Biochemist: What is the target, and where does the binder sit?

Structural biologist: It is a DUF6573 family protein from the Bacillus cereus group, possibly just one domain. The site spans helices, neighbouring strands and a loop. All structures and binding changes here are computed, not measured.

Biochemist: The target sequence is: MNSLFGPAIHTYTRAEAIADGSLIDISNTAKEAGITIPIAITKRVFDFMVDNESEKDPVAMDWKTYDICSMLVYAAKRLPGNSEMLYPIVRICNGEESNVNLKATILGGDNGEPVFTVSLPDED

The starting 67-residue minibinder is: MSKFEKKIEKLEEMGEEFMAELFKEADEIYKNNKDDEYEEKIDKMLLKIQRIARAMRKIIRSLKKAL

Backbone model:
Amino acid sequence: MNSLFGPAIHTYTRAEAIADGSLIDISNTAKEAGITIPIAITKRVFDFMVDNESEKDPVAMDWKTYDICSMLVYAAKRLPGNSEMLYPIVRICNGEESNVNLKATILGGDNGEPVFTVSLPDED
Amino acid sequence: MSKFEKKIEKLEEMGEEFMAELFKEADEIYKNNKDDEYEEKIDKMLLKIQRIARAMRKIIRSLKKAL
């Protein structure tokens, strides 16, 4: 049994993922949309949905972040009890709109508390 | 401070209240109608509401820049 569990394995925590930018904490914006548990988006979602323009516009980025949250709220109401759900959202990039899906998962955080993570459907 | 600025702030408040009301009404429709065909209709409605909200935000921002 000891060889099976070898040298100590470092567990990559949610806190480390937020600290290194792999996850972006959007919990403050999410509260405005009615989400009271911690929520983060992956860097891929951030680049695809939020920081997706060459000219940075913090106000527009805040709007995009809020939409990720508000559209999740409606999906969560329709699919109670699901730990994983797909939901539709309008993506805006350089003034162009398209319909895309995001994936929201509820898992245990670093202390076992429920947390939302939003990712692209082909992520994880 | 100016009357014009206060009117723009009021317009923003009214827009936020209207969009919140539309989202609330969509939720009530969902609570009362739970079949597969209806889920697709709700998704389309929510996407339209998001587009309307963005259009209103852009208009309000443009008005604020004129100040």

Our substitutions are all in the binder. What does Y30W/I42V/R54I do?

Structural biologist: Tyr30, in helix 1, packs against target Arg78 and hydrogen-bonds to its backbone. In helix 2, Ile42 grazes Arg78 and Arg54 touches target Ile92. The variant outperforms the start in silico and becomes the parent sequence. Trp30 loses the hydrogen bond but covers target Lys77 and Arg78, Val42 meets Arg78, and Ile54 contacts target Val90 and Ile92. Added nonpolar packing may help, though no substitution is isolated.

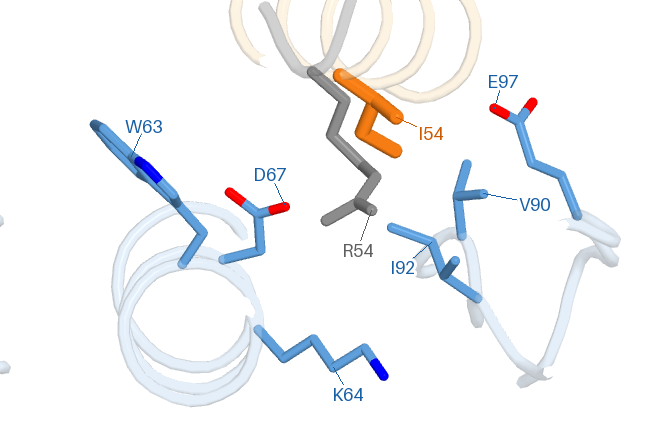
R54I near target Val90 and Ile92, with the old side chain gray, the new orange and target residues blue. These views use one predicted model apiece and draw its polar contacts as dashes; a bond that most other predictions lack is treated as absent in the text.

Biochemist: And E39D/Q50L/R51K/R57K?

Structural biologist: Glu39 skims target Arg78. Gln50 hydrogen-bonds to target Asp67 and the Val90 backbone, and touches Met71. Arg51 lies against target Val90, salt-bridges Glu97 and hydrogen-bonds to Asn99, while Arg57 rests on target Trp63 and pairs with Asp67. This underperforms heavily in silico, with no reliable pose. Leucine's side chain cannot hydrogen-bond, and lysine offers fewer donors than arginine; either could matter.

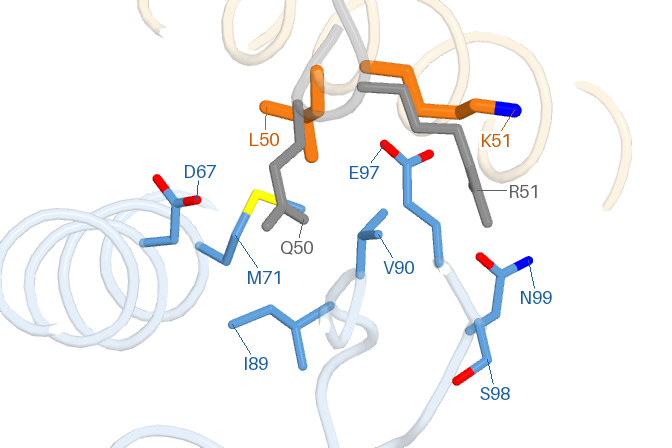
Q50L/R51K overlaid on the parent pose, near target Asp67, Val90 and Glu97.

Biochemist: What about L47Y/Q50Y/R61L?

Structural biologist: Besides Gln50, this replaces Leu47, which nestles against target Pro88, Ile89, Val90 and Asn99, and Arg61, which pairs with target Asp57 and touches Val59. It badly underperforms the parent sequence in silico and has no dependable placement. The tyrosines may crowd the interface, and leucine cannot form a salt bridge.

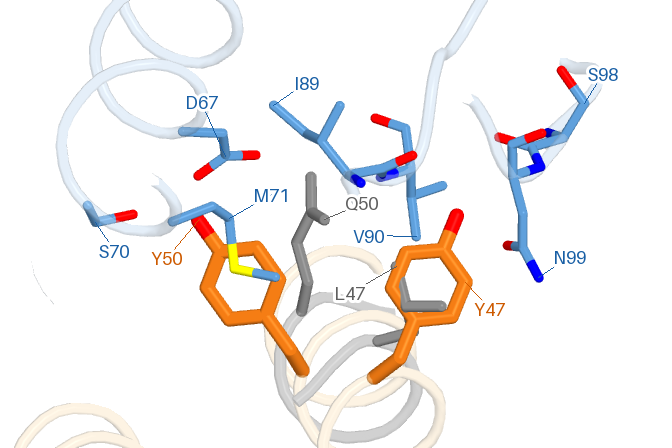
L47Y/Q50Y overlaid on the parent pose, near target Asp67, Ile89 and Val90.

Biochemist: M56H/S62A?

Structural biologist: Neither helix 2 residue steadily touches the target. The pair outperforms in silico and is carried forward. The replacements make no steady contact either, so contacts don't explain it. Alanine's preference for helices might contribute.

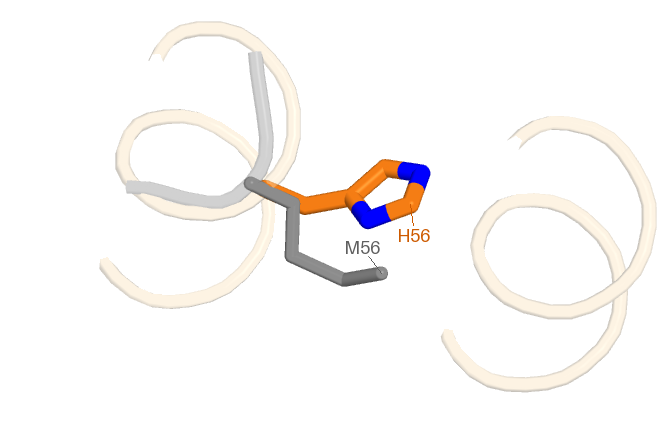
M56H, with no target residue close enough to draw.

Biochemist: How does F23Y/V42N/Q50E/R51Q fare?

Structural biologist: Phe23 lies against target Met71 and Tyr74, Val42 now only brushes Arg78, and Gln50 and Arg51 make their polar links. In silico it underperforms by a wide margin, leaving the pose uncertain. Glu50 could repel target Asp67, and Gln51 has no charge to offer Glu97.

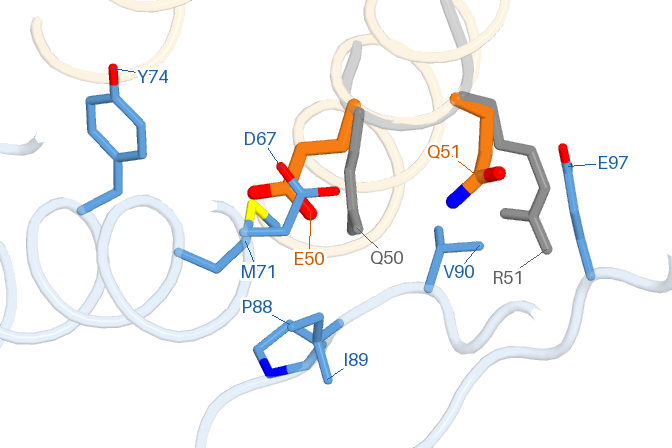
Q50E/R51Q overlaid on the parent pose, near target Asp67, Val90 and Glu97.

Biochemist: And W30D/R51Y/R57L?

Structural biologist: Trp30 covers target Arg78, and the two arginines pair with target Glu97 and Asp67. The variant underperforms severely in silico, and no trustworthy pose emerges. Removing two salt bridges and a large ring together is a plausible cause.

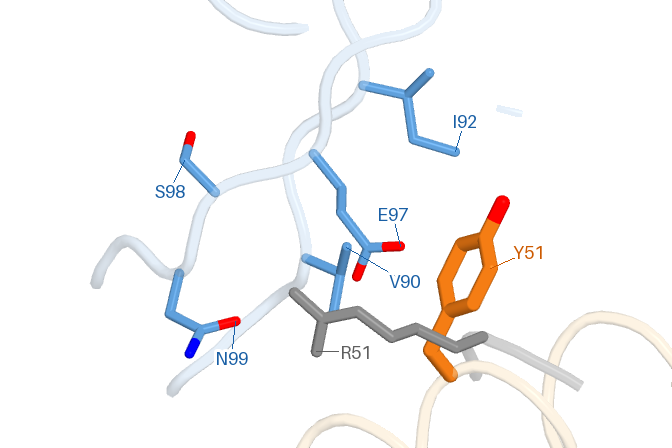
R51Y near target Val90, Glu97 and Asn99.

Biochemist: What happens with F23E/L47F?

Structural biologist: Phe23 contacts the target's Met71 and Tyr74, and Leu47 its strand around Ile89. This one underperforms in silico. Phe47 keeps leucine's partners, whereas Glu23 makes no steady contact, so the lost aromatic packing is my suspect.

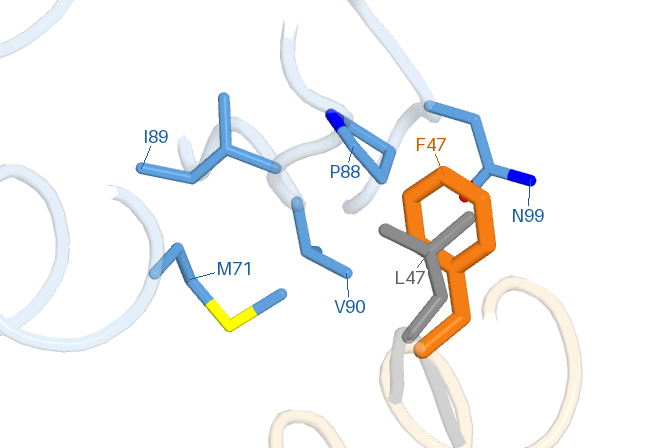
L47F near target Pro88, Ile89, Val90 and Asn99.

Biochemist: D27G/R61K?

Structural biologist: Asp27 grazes target Lys77, and Arg61 contacts target Asp57 and Val59. In silico, the pair underperforms the parent sequence. Lys61 keeps the salt bridge but loses Val59, Gly27 has no steady partner, and binder Arg51 stops packing against target Glu97. Thinner packing or glycine loosening helix 1 could be responsible.

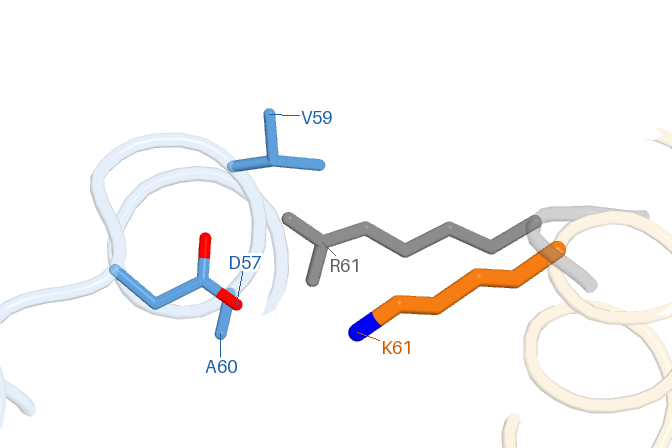
R61K near target Asp57, Val59 and Ala60.

Biochemist: What of L47Y/R51D/I54L?

Structural biologist: All three original residues meet target Val90, with Arg51 also bridging to Glu97. The variant greatly underperforms in silico and adopts a different pose. Tyr47 retains only target Pro88, Asp51 loses contact, and Leu54 moves to target Asp67 and Met71. Repulsion between Asp51 and Glu97 may help dislodge it.

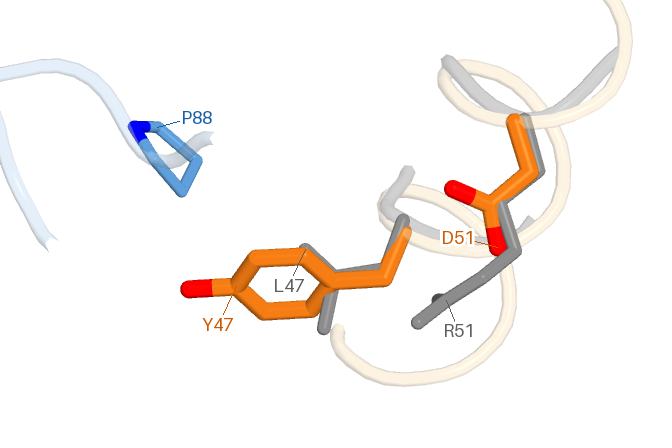
L47Y/R51D near target Pro88, with the old binder overlaid on the variant's pose.

Biochemist: And L46I/R51E/R57Q?

Structural biologist: Leu46 touches target Tyr74, and both arginines engage target acids. It underperforms sharply in silico, without a convincing pose. Reversing one charge and removing another probably suits this acidic stretch poorly.

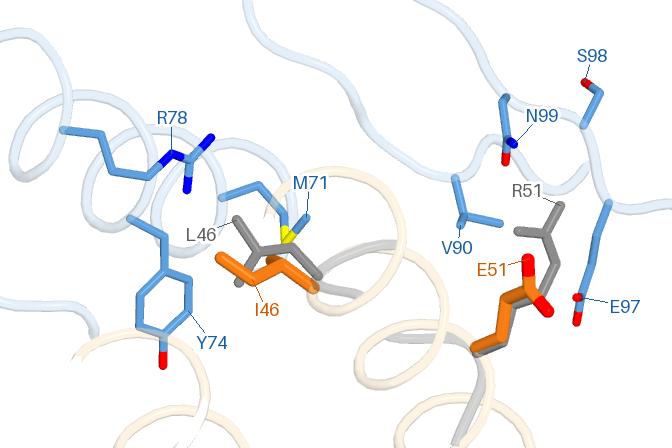
R51E/L46I near target Tyr74, Val90 and Glu97.

Biochemist: How about K24D/E25L/K31H/Y38N?

Structural biologist: None of these residues, three in helix 1 and one in helix 2, has a steady target partner. The variant outperforms in silico and becomes the parent sequence. Asp24 hydrogen-bonds to target Tyr74 and His31 leans on Lys77, although binder Leu46 loses Tyr74. Leu25 and Asn38 stay clear of the target. Removing two lysines near the target's basic Lys77 and Arg78 may also help.

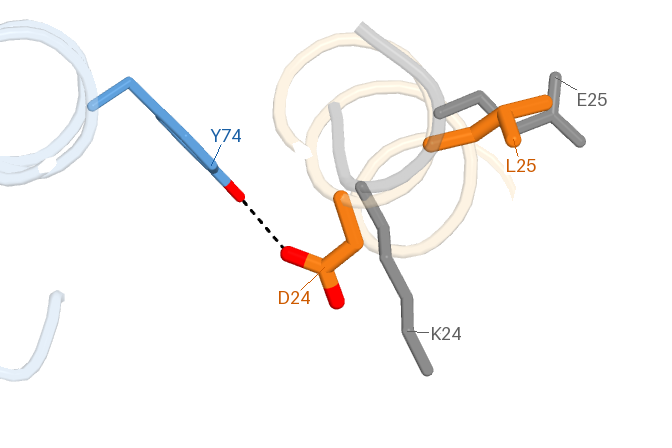
K24D/E25L near target Tyr74.

Biochemist: R57P/K58R?

Structural biologist: Arg57 engages target Trp63 and Asp67, while Lys58 skims Glu97. The pair falls far behind, underperforming in silico as the pose shifts. Arg58 takes over Trp63 and Asp67, Pro57 meets target Tyr66, Ser70 and Tyr74, and binder Asp24 loses its hydrogen bond as helix 1 changes partners. Proline probably distorts helix 2.

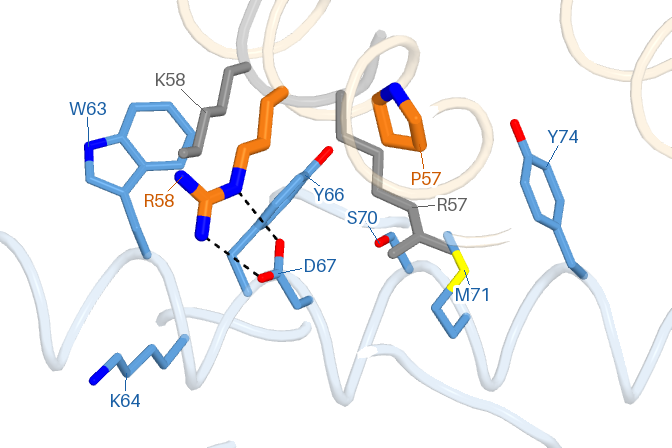
R57P/K58R near target Trp63, Tyr66 and Asp67, with the old binder overlaid on the variant's pose.

Biochemist: What does F23Y/H31Q/R57F do?

Structural biologist: Phe23 touches target Met71 and Tyr74, His31 touches Lys77, and Arg57 meets Trp63 and Asp67. The combination underperforms in silico. Tyr23 keeps its partners, Gln31 hardly reaches Lys77, and Phe57 packs against target Val59, Ala60 and Trp63. That packing apparently cannot offset the losses, which include the Asp67 salt bridge and binder Asp24's hydrogen bond.

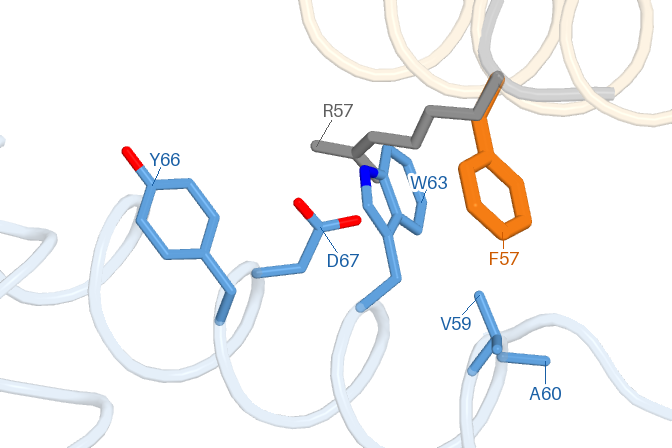
R57F near target Val59, Ala60, Trp63 and Asp67.

Biochemist: And D24S/Q50R?

Structural biologist: Asp24 hydrogen-bonds to target Tyr74, and Gln50 to Asp67 and the Val90 backbone. It underperforms drastically in silico, with no credible pose. Earlier designs dock without Asp24, so I suspect Arg50, perhaps too long here despite its charge complementing Asp67.

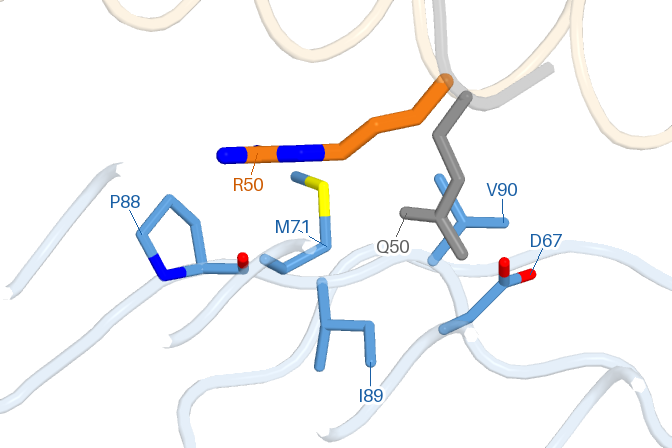
Q50R overlaid on the parent pose, near target Asp67, Met71 and Val90.

Biochemist: D43N/R51I/R57K/R61H?

Structural biologist: These residues salt-bridge target Arg78, Glu97, Asp67 and Asp57, respectively. In silico the variant underperforms substantially. Only Lys57 keeps its bridge. Asn43 hydrogen-bonds to Arg78, Ile51 packs against target Val90 and Glu97, and His61 against Val59 and Trp63. Staying in contact seems insufficient without the charge pairs.

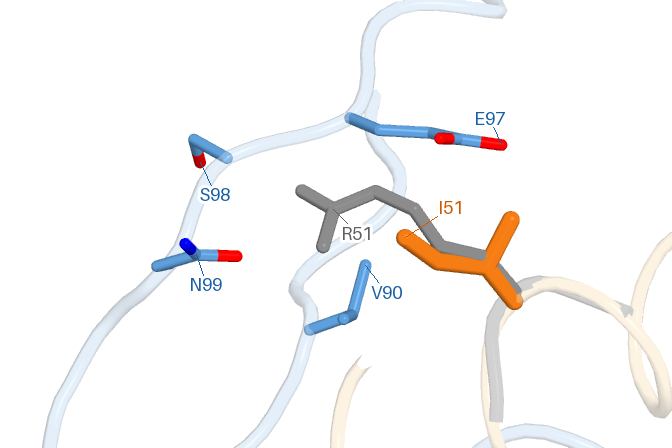
R51I near target Val90, Glu97 and Asn99.

Biochemist: What about N32A/E39S?

Structural biologist: Neither has a steady target contact in the parent sequence. The variant performs about the same in silico and is not kept. Ala32 stays clear and Ser39 merely brushes target Arg78, suggesting both are peripheral.

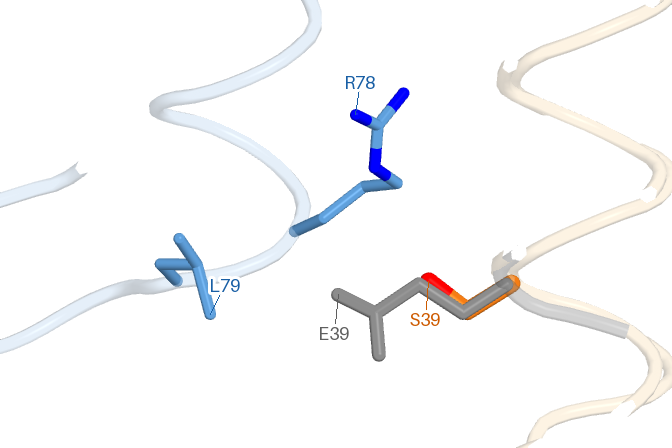
E39S near target Arg78 and Leu79.

Biochemist: And D27V/H31D/E39G/I54Y?

Structural biologist: Asp27 now rests on target Tyr74, His31 on Lys77, and Ile54 on Val90 and Ile92, while Glu39 is free. It comes out roughly level in silico, so the parent sequence stays. Val27 adds Lys77, Asp31 loses it, Gly39 grazes target Arg78, and Tyr54 exchanges Val90 for target Trp63. Binder Asp24 trades its hydrogen bond for a salt bridge to Lys77. Gains and losses may cancel.

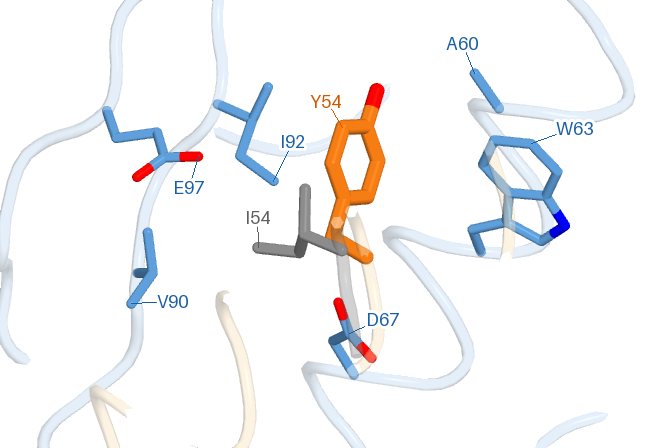
I54Y near target Trp63, Val90 and Ile92.

Biochemist: Which design is best overall?

Structural biologist: The one combining Y30W/I42V/R54I, M56H/S62A and K24D/E25L/K31H/Y38N. It far outperforms the start in silico, with a confidently predicted interface: MSKFEKKIEKLEEMGEEFMAELFDLADEIWHNNKDDENEEKVDKMLLKIQRIAIAHRKIIRALKKAL

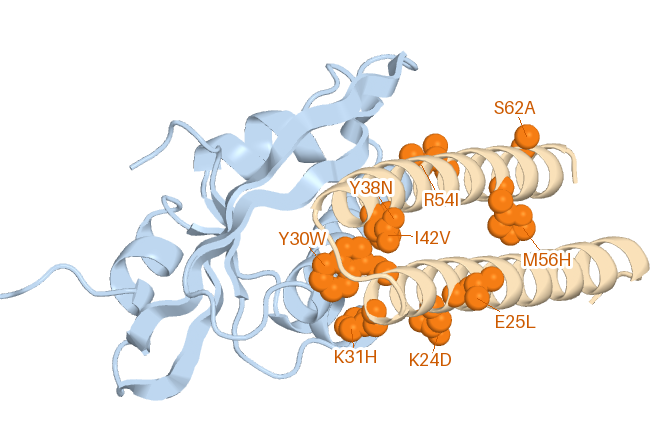
The final complex, with the target pale blue, the binder pale orange and substituted side chains as orange spheres.

Biochemist: So what does this target want?

Structural biologist: On binder helix 2, the predictions favor Gln50 bridging target Asp67 and the Val90 backbone, with Leu47 and a hydrophobic residue at 54 against the strands. They favor arginines at binder positions 51, 57 and 61 facing target Glu97, Asp67 and Asp57, and binder Asp43 facing target Arg78. On helix 1, they favor aromatic rings at 23 and 30 over target Tyr74 and Arg78, with Asp24 nearby.

They disfavor proline within helix 2, an acid at 51, and trading salt bridges for packing alone. Every variant replacing Gln50 or Arg51 underperforms heavily in silico. Those substitutions always come with others, so individual blame remains an inference, but I would preserve both residues.